The target was a bacterial CBS domain-containing protein.

Target sequence: MLKARDIMTVDVHTVSMETSVEELARLFVKTKVSAMPVVDDEGMLQGIVTETDLVSQDQALHIPTVVSLFDWVVYLESEDRFAEQVRKMTARLVQEICTRDVATCTPDAPVSEIVSLMLDKGIHMVPVVDKGKLLGVVARLDIIRSMEL

Starting binder: GIYKKFKKKYKNMSHKELKEELKKLLKELKSGDNNEEEEREIIEEMKAVMMLLVDMSKFSPFDKRILKYFLGDGDGDITLEELEVLVKVILKKQ

None of these binders was made or assayed, so every structure and binding effect is a prediction.

## Candidate 1

Predicted affinity following F59→I, F70→Y, D73→E and E81→M turned out far lower than that of the starting binder, the first reference. There, binder F70 had rested against target R140, I143 and I144, and E81 had formed a salt bridge with target R145, while loop residues F59 and D73 made little or no contact. The candidate could not be placed reliably on the target, and no single replacement could be blamed. All four were discarded.

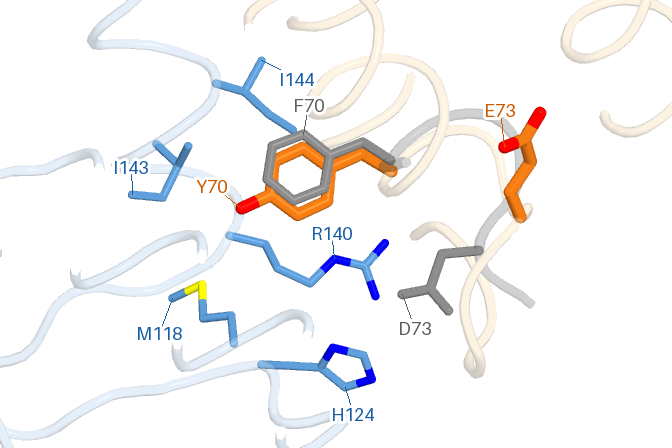
F70→Y and D73→E, with old side chains in gray, new ones in orange, and target M118, H124, R140, I143 and I144 in blue. In every panel, a dashed line is a polar contact in that particular model; only those that persist from model to model count as bonds in the text.

## Candidate 2

E81→W alone made the binder bind worse in the prediction. The tryptophan, in helix 5, still lay against target L141 as the glutamate had, but the salt bridge to target R145 was gone. A larger nonpolar surface apparently could not make up for the lost charge pair, and E81 stayed.

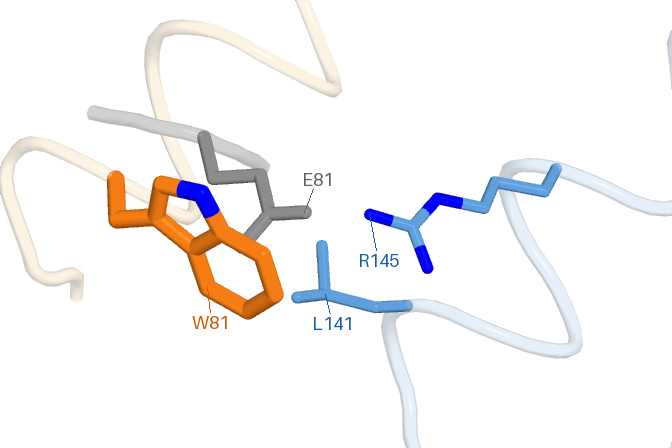
E81→W beside target L141 and R145.

## Candidate 3

The F70→W replacement enhanced modelled affinity. This helix 4 position kept its partners, target R140, I143 and I144, which the larger indole ring may have covered more fully. In the adjoining binder loop, D75 came against target H124 and D77 gained a backbone hydrogen bond to target R140, while in helix 5, V85 lost contact with target I144. The candidate became the reference.

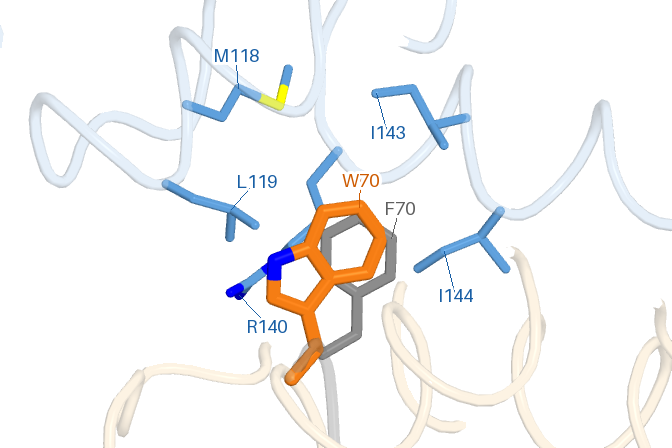
F70→W among target M118, L119, R140, I143 and I144.

## Candidate 4

With F62→Y, L67→D, K88→E and K92→P, affinity was expected to decrease sharply, and no dependable bound arrangement emerged. In the reference, F62 met target S112 and L67 met target M147, while both lysines grazed target E148. A charge beside methionine, an acid facing another acid and a proline within helix 5 were all plausible liabilities, but their effects could not be separated. None was kept.

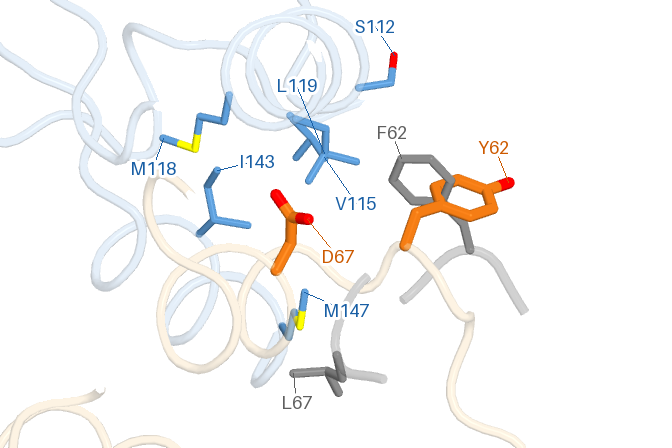
F62→Y and L67→D, with the candidate laid onto the reference's pose, near target S112, V115, M118, L119, I143 and M147.

## Candidate 5

Computed affinity following D77→P turned out essentially unchanged. This loop residue kept its backbone hydrogen bond to target R140, suggesting that the aspartate side chain was dispensable. Binder E82 and V85 both picked up contact with target I144, without evident benefit, and the reference retained D77.

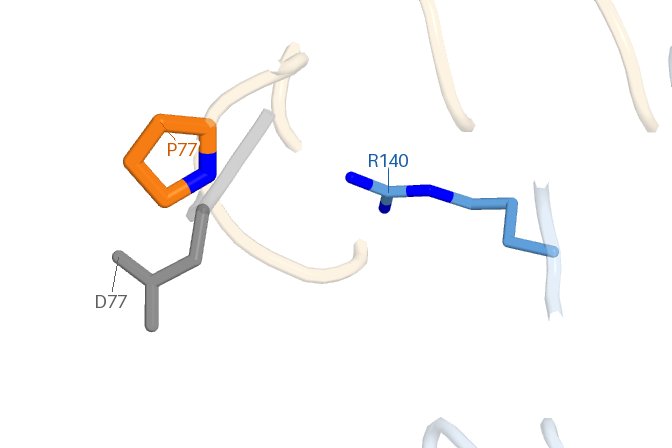
D77→P next to target R140.

## Candidate 6

V85→A was predicted to make the binder hold the target better. The valine in helix 5 had pressed on target L141, whereas alanine only brushed target L141, I144 and R145. Meanwhile binder E82, about a turn away, gained contact with target I144. The smaller side chain may have let the helix settle more comfortably, and alanine also favors helical structure. A85 joined W70 in the new reference.

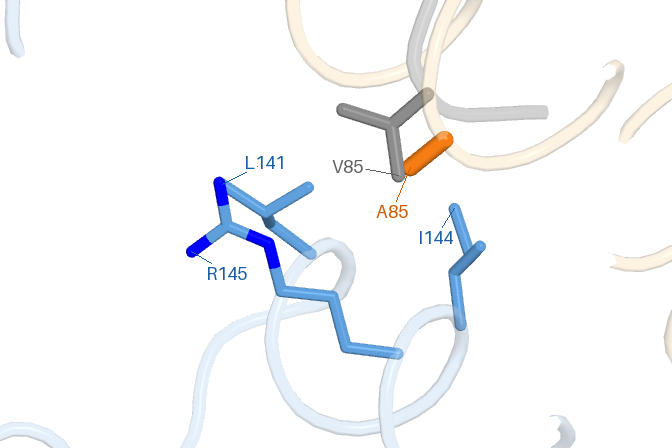
V85→A facing target L141, I144 and R145.

## Candidate 7

Together, F62→Y, W70→D, E81→I and K93→L greatly reduced predicted affinity and left the binder's placement uncertain. The set exchanged the ring covering target R140, I143 and I144 for a small acid and removed the charge paired with target R145. Either could have been costly, though the changes at F62, beside target S112, and K93, at the fringe of the interface, could not be excluded. The reference stood.

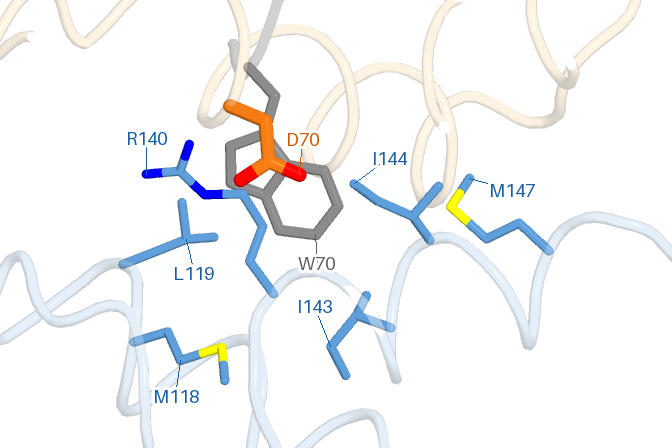
W70→D amid target M118, L119, R140, I143, I144 and M147.

## Candidate 8

With E82→Q, affinity was expected to fall steeply. From helix 5, the glutamate had lain against target R140, L141 and I144 and formed a salt bridge with that arginine. Glutamine made only glancing contact with the same residues. Since the two side chains are nearly equal in size, the negative charge was probably what secured this part of the interface. E82 was retained.

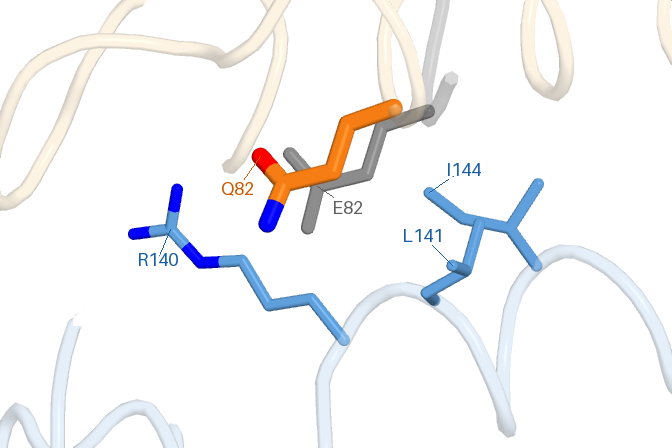
E82→Q opposite target R140, L141 and I144.

## Candidate 9

Modelled affinity following F62→W, D75→F, E81→V and K88→Q turned out lower. W62 still touched target S112, and loop position 75 traded target H124 for contact and a backbone hydrogen bond with target R140. V81 and Q88 gave up the salt bridges to target R145 and E148, respectively, and binder E82 lost contact with target L141. The missing charge at 81 was a reasonable suspect, given candidate 2. The set was dropped.

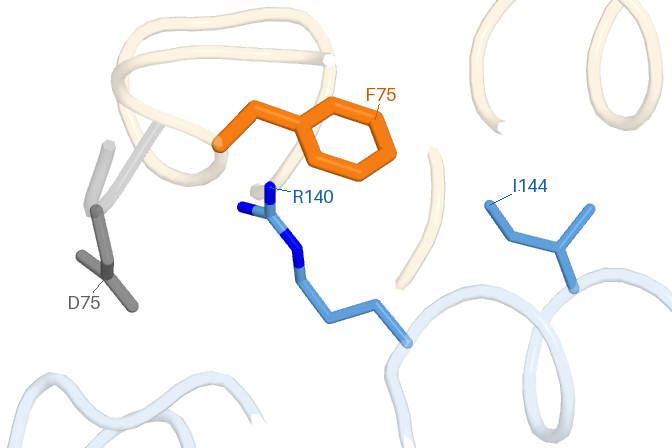
D75→F near target R140 and I144, with the old binder laid onto the new pose.

## Candidate 10

Y69→R, D77→E, E81→R and L86→W together made for worse predicted binding. R69 stayed on target L119 and W86 on target I144, but E77 lost the backbone hydrogen bond to target R140, and R81 put a positive charge near target R145, probably turning attraction into repulsion. Binder W70 reached target M118 and L119, while E82 slipped off target L141 and I144. The reference was unchanged.

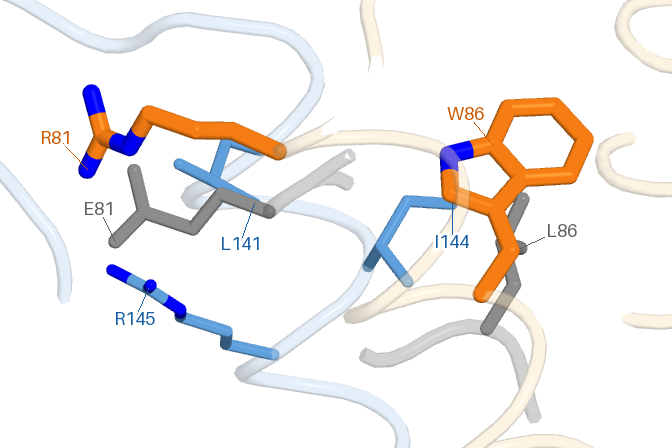
E81→R and L86→W alongside target L141, I144 and R145.

## Candidate 11

The replacements I66→A, D75→N, E81→D and K93→L strongly reduced computed affinity. In helix 4, I66 had sat against target V115 and M147, whereas alanine scarcely reached target V115 and L119. N75 lost target H124, and L93 made no lasting contact. D81 kept its charge but not the bridge to target R145, suggesting that the length of glutamate mattered too. The cost could not be apportioned, and all four were rejected.

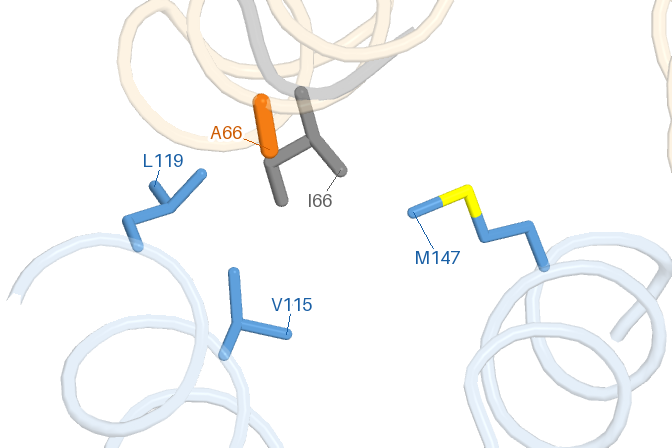
I66→A near target V115, L119 and M147.

## Candidate 12

With G76→Y, affinity was expected to stay about where it was. The loop glycine had made no persistent contact, and the tyrosine leaned on target R140. Aromatic rings often sit well against arginine, but any gain may have been offset by losing the backbone freedom of glycine. G76 remained.

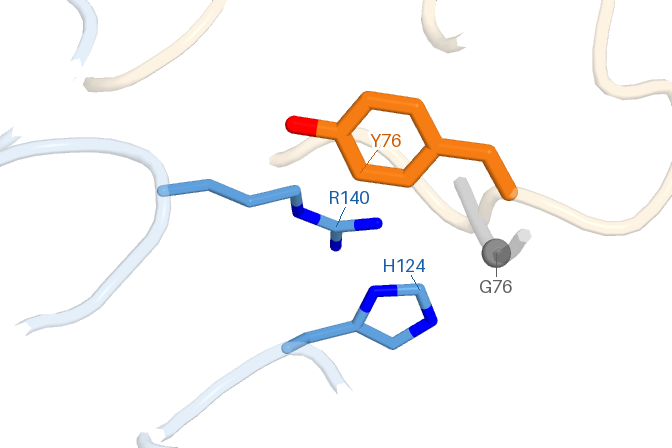
G76→Y beside target H124 and R140.

## Candidate 13

Predicted affinity following F59→N turned out lower. The loop phenylalanine had only skimmed target M147, and asparagine made no stable contact, although binder K92 gained a hydrogen bond to the backbone of target E148. These small shifts did not readily explain the decline. F59 was kept.

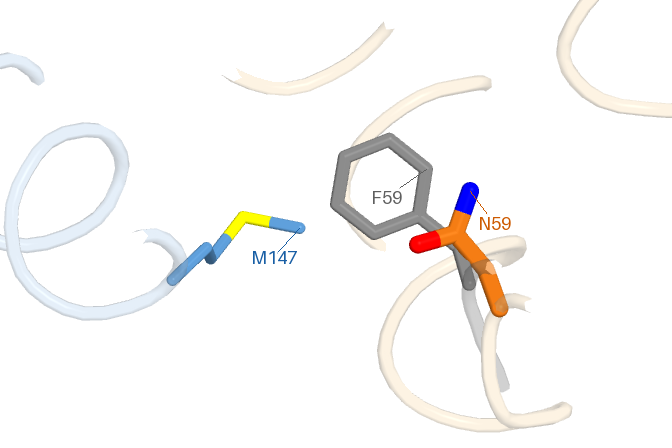
F59→N near target M147.

## Candidate 14

E82→R made the binder bind far worse in the prediction, with no trustworthy placement on the target. A positive side chain now occupied the position that had paired with target R140 and touched target L141 and I144. Taken with the glutamine result, this pointed to a need for negative charge at 82, and the glutamate stayed.

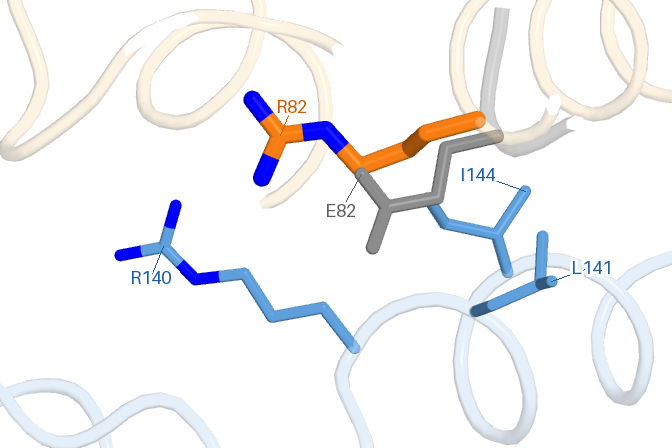
E82→R with target R140, L141 and I144.

## Candidate 15

The L67→W replacement greatly reduced modelled affinity. Both leucine and tryptophan contacted target M147 from helix 4, so the contacts alone did not account for the loss. The bulky, rigid indole may have fitted poorly in a space suited to leucine. It was not carried forward.

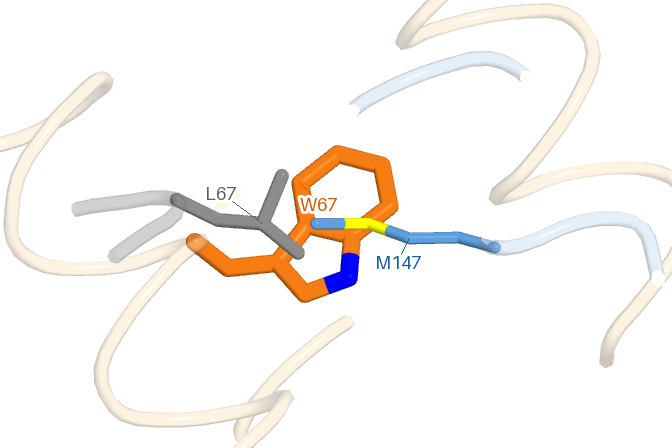
L67→W beside target M147.

## Candidate 16

With K88→Y, affinity was expected to hold roughly steady. The salt bridge from helix 5 to target E148 became a hydrogen bond, binder K93 came against the same glutamate, and binder D75 gained a backbone hydrogen bond to target R140. This charge pair therefore seemed replaceable, at least by another polar contact. With no clear advantage, the reference kept K88.

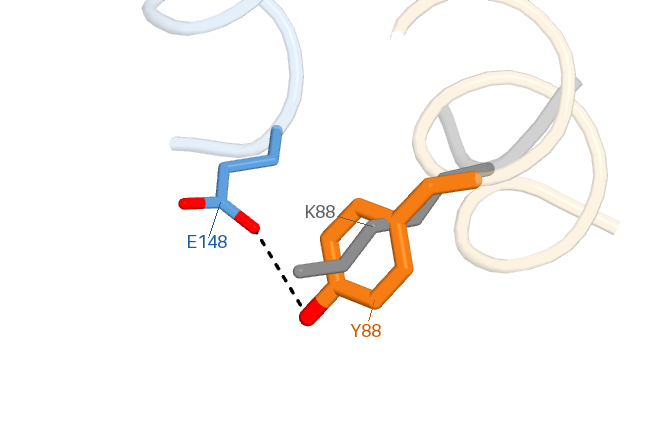
K88→Y facing target E148.

## Candidate 17

Computed affinity following L67→F turned out far lower. Phenylalanine preserved the contact with target M147, and binder D77 even gained a salt bridge to target R140, so the contacts again gave no explanation. Both aromatic replacements had now fared badly, suggesting that the size and branched shape of leucine mattered beyond its hydrophobicity. L67 stayed.

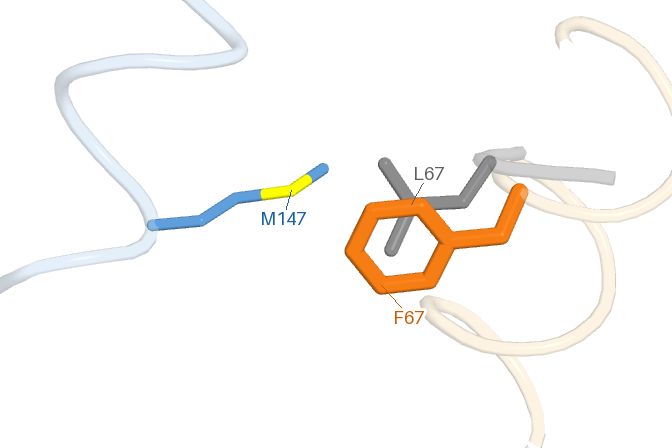
L67→F beside target M147.

## Candidate 18

K24→E, I66→T, I78→L and L86→M together were predicted to make the binder bind better. E24, in helix 2, remained outside the interface. T66, branched like isoleucine, kept target V115 and M147, and the flexible M86 kept target I144. In the loop, L78 settled against target R140, which isoleucine had only grazed. Binder W70 also extended onto target M118 and L119, though it had done so in the unsuccessful candidate 10 as well. A closer overall fit was plausible, but no one replacement could be credited. All four were adopted.

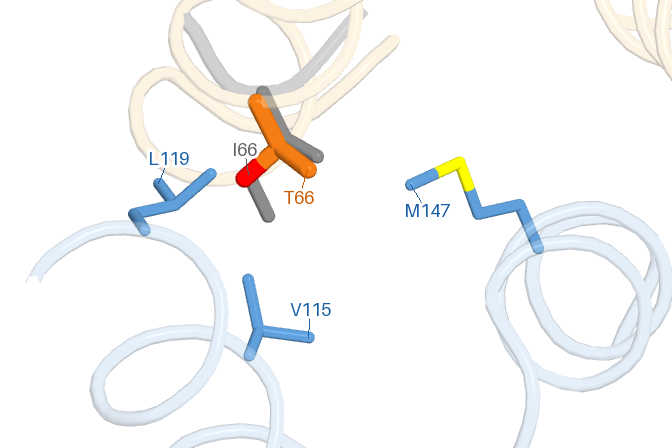
I66→T near target V115, L119 and M147.

## The resulting design

Candidate 18 was the best design overall, with a confidently modelled interface and far better predicted binding than the starting binder. It carried K24→E, I66→T, F70→W, I78→L, V85→A and L86→M.

Final binder: GIYKKFKKKYKNMSHKELKEELKELLKELKSGDNNEEEEREIIEEMKAVMMLLVDMSKFSPFDKRTLKYWLGDGDGDLTLEELEAMVKVILKKQ

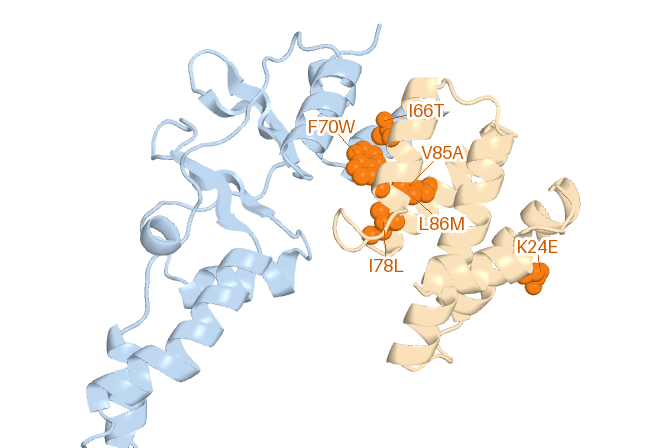
The whole final complex, with the target in pale blue, the binder in pale orange and the side chains that differ from the start as orange spheres.

## What the predictions favored

The predictions favored a largely nonpolar face on binder helix 4. Tryptophan at 70 outperformed phenylalanine and ultimately covered target M118, L119, R140, I143 and I144. Position 67 preferred leucine against target M147, and a branched side chain at 66, isoleucine or threonine, maintained contact with target V115 and M147. Binder F62 on target S112 and V115, and Y69 on target L119, flanked these residues, though neither was varied alone.

On helix 5, they favored glutamates facing the target's arginines: E82 with R140 above all, and E81 with R145. Alanine suited position 85 better than valine, while nonpolar M86 and V89 covered target I144. Position 88 accepted either lysine or tyrosine as a partner for target E148. The connecting loop engaged target H124 through D75 and target R140 through D75, D77 and L78, and it tolerated single replacements at 76 and 77 without improving.

The changes to avoid, by these predictions, were neutralizing or reversing the charge at binder position 82, giving up the salt bridge at 81, placing an aromatic ring at 67, and exchanging F59 for asparagine. Aspartate at 67 or 70 and alanine at 66 also looked unfavorable, but were seen only alongside other replacements.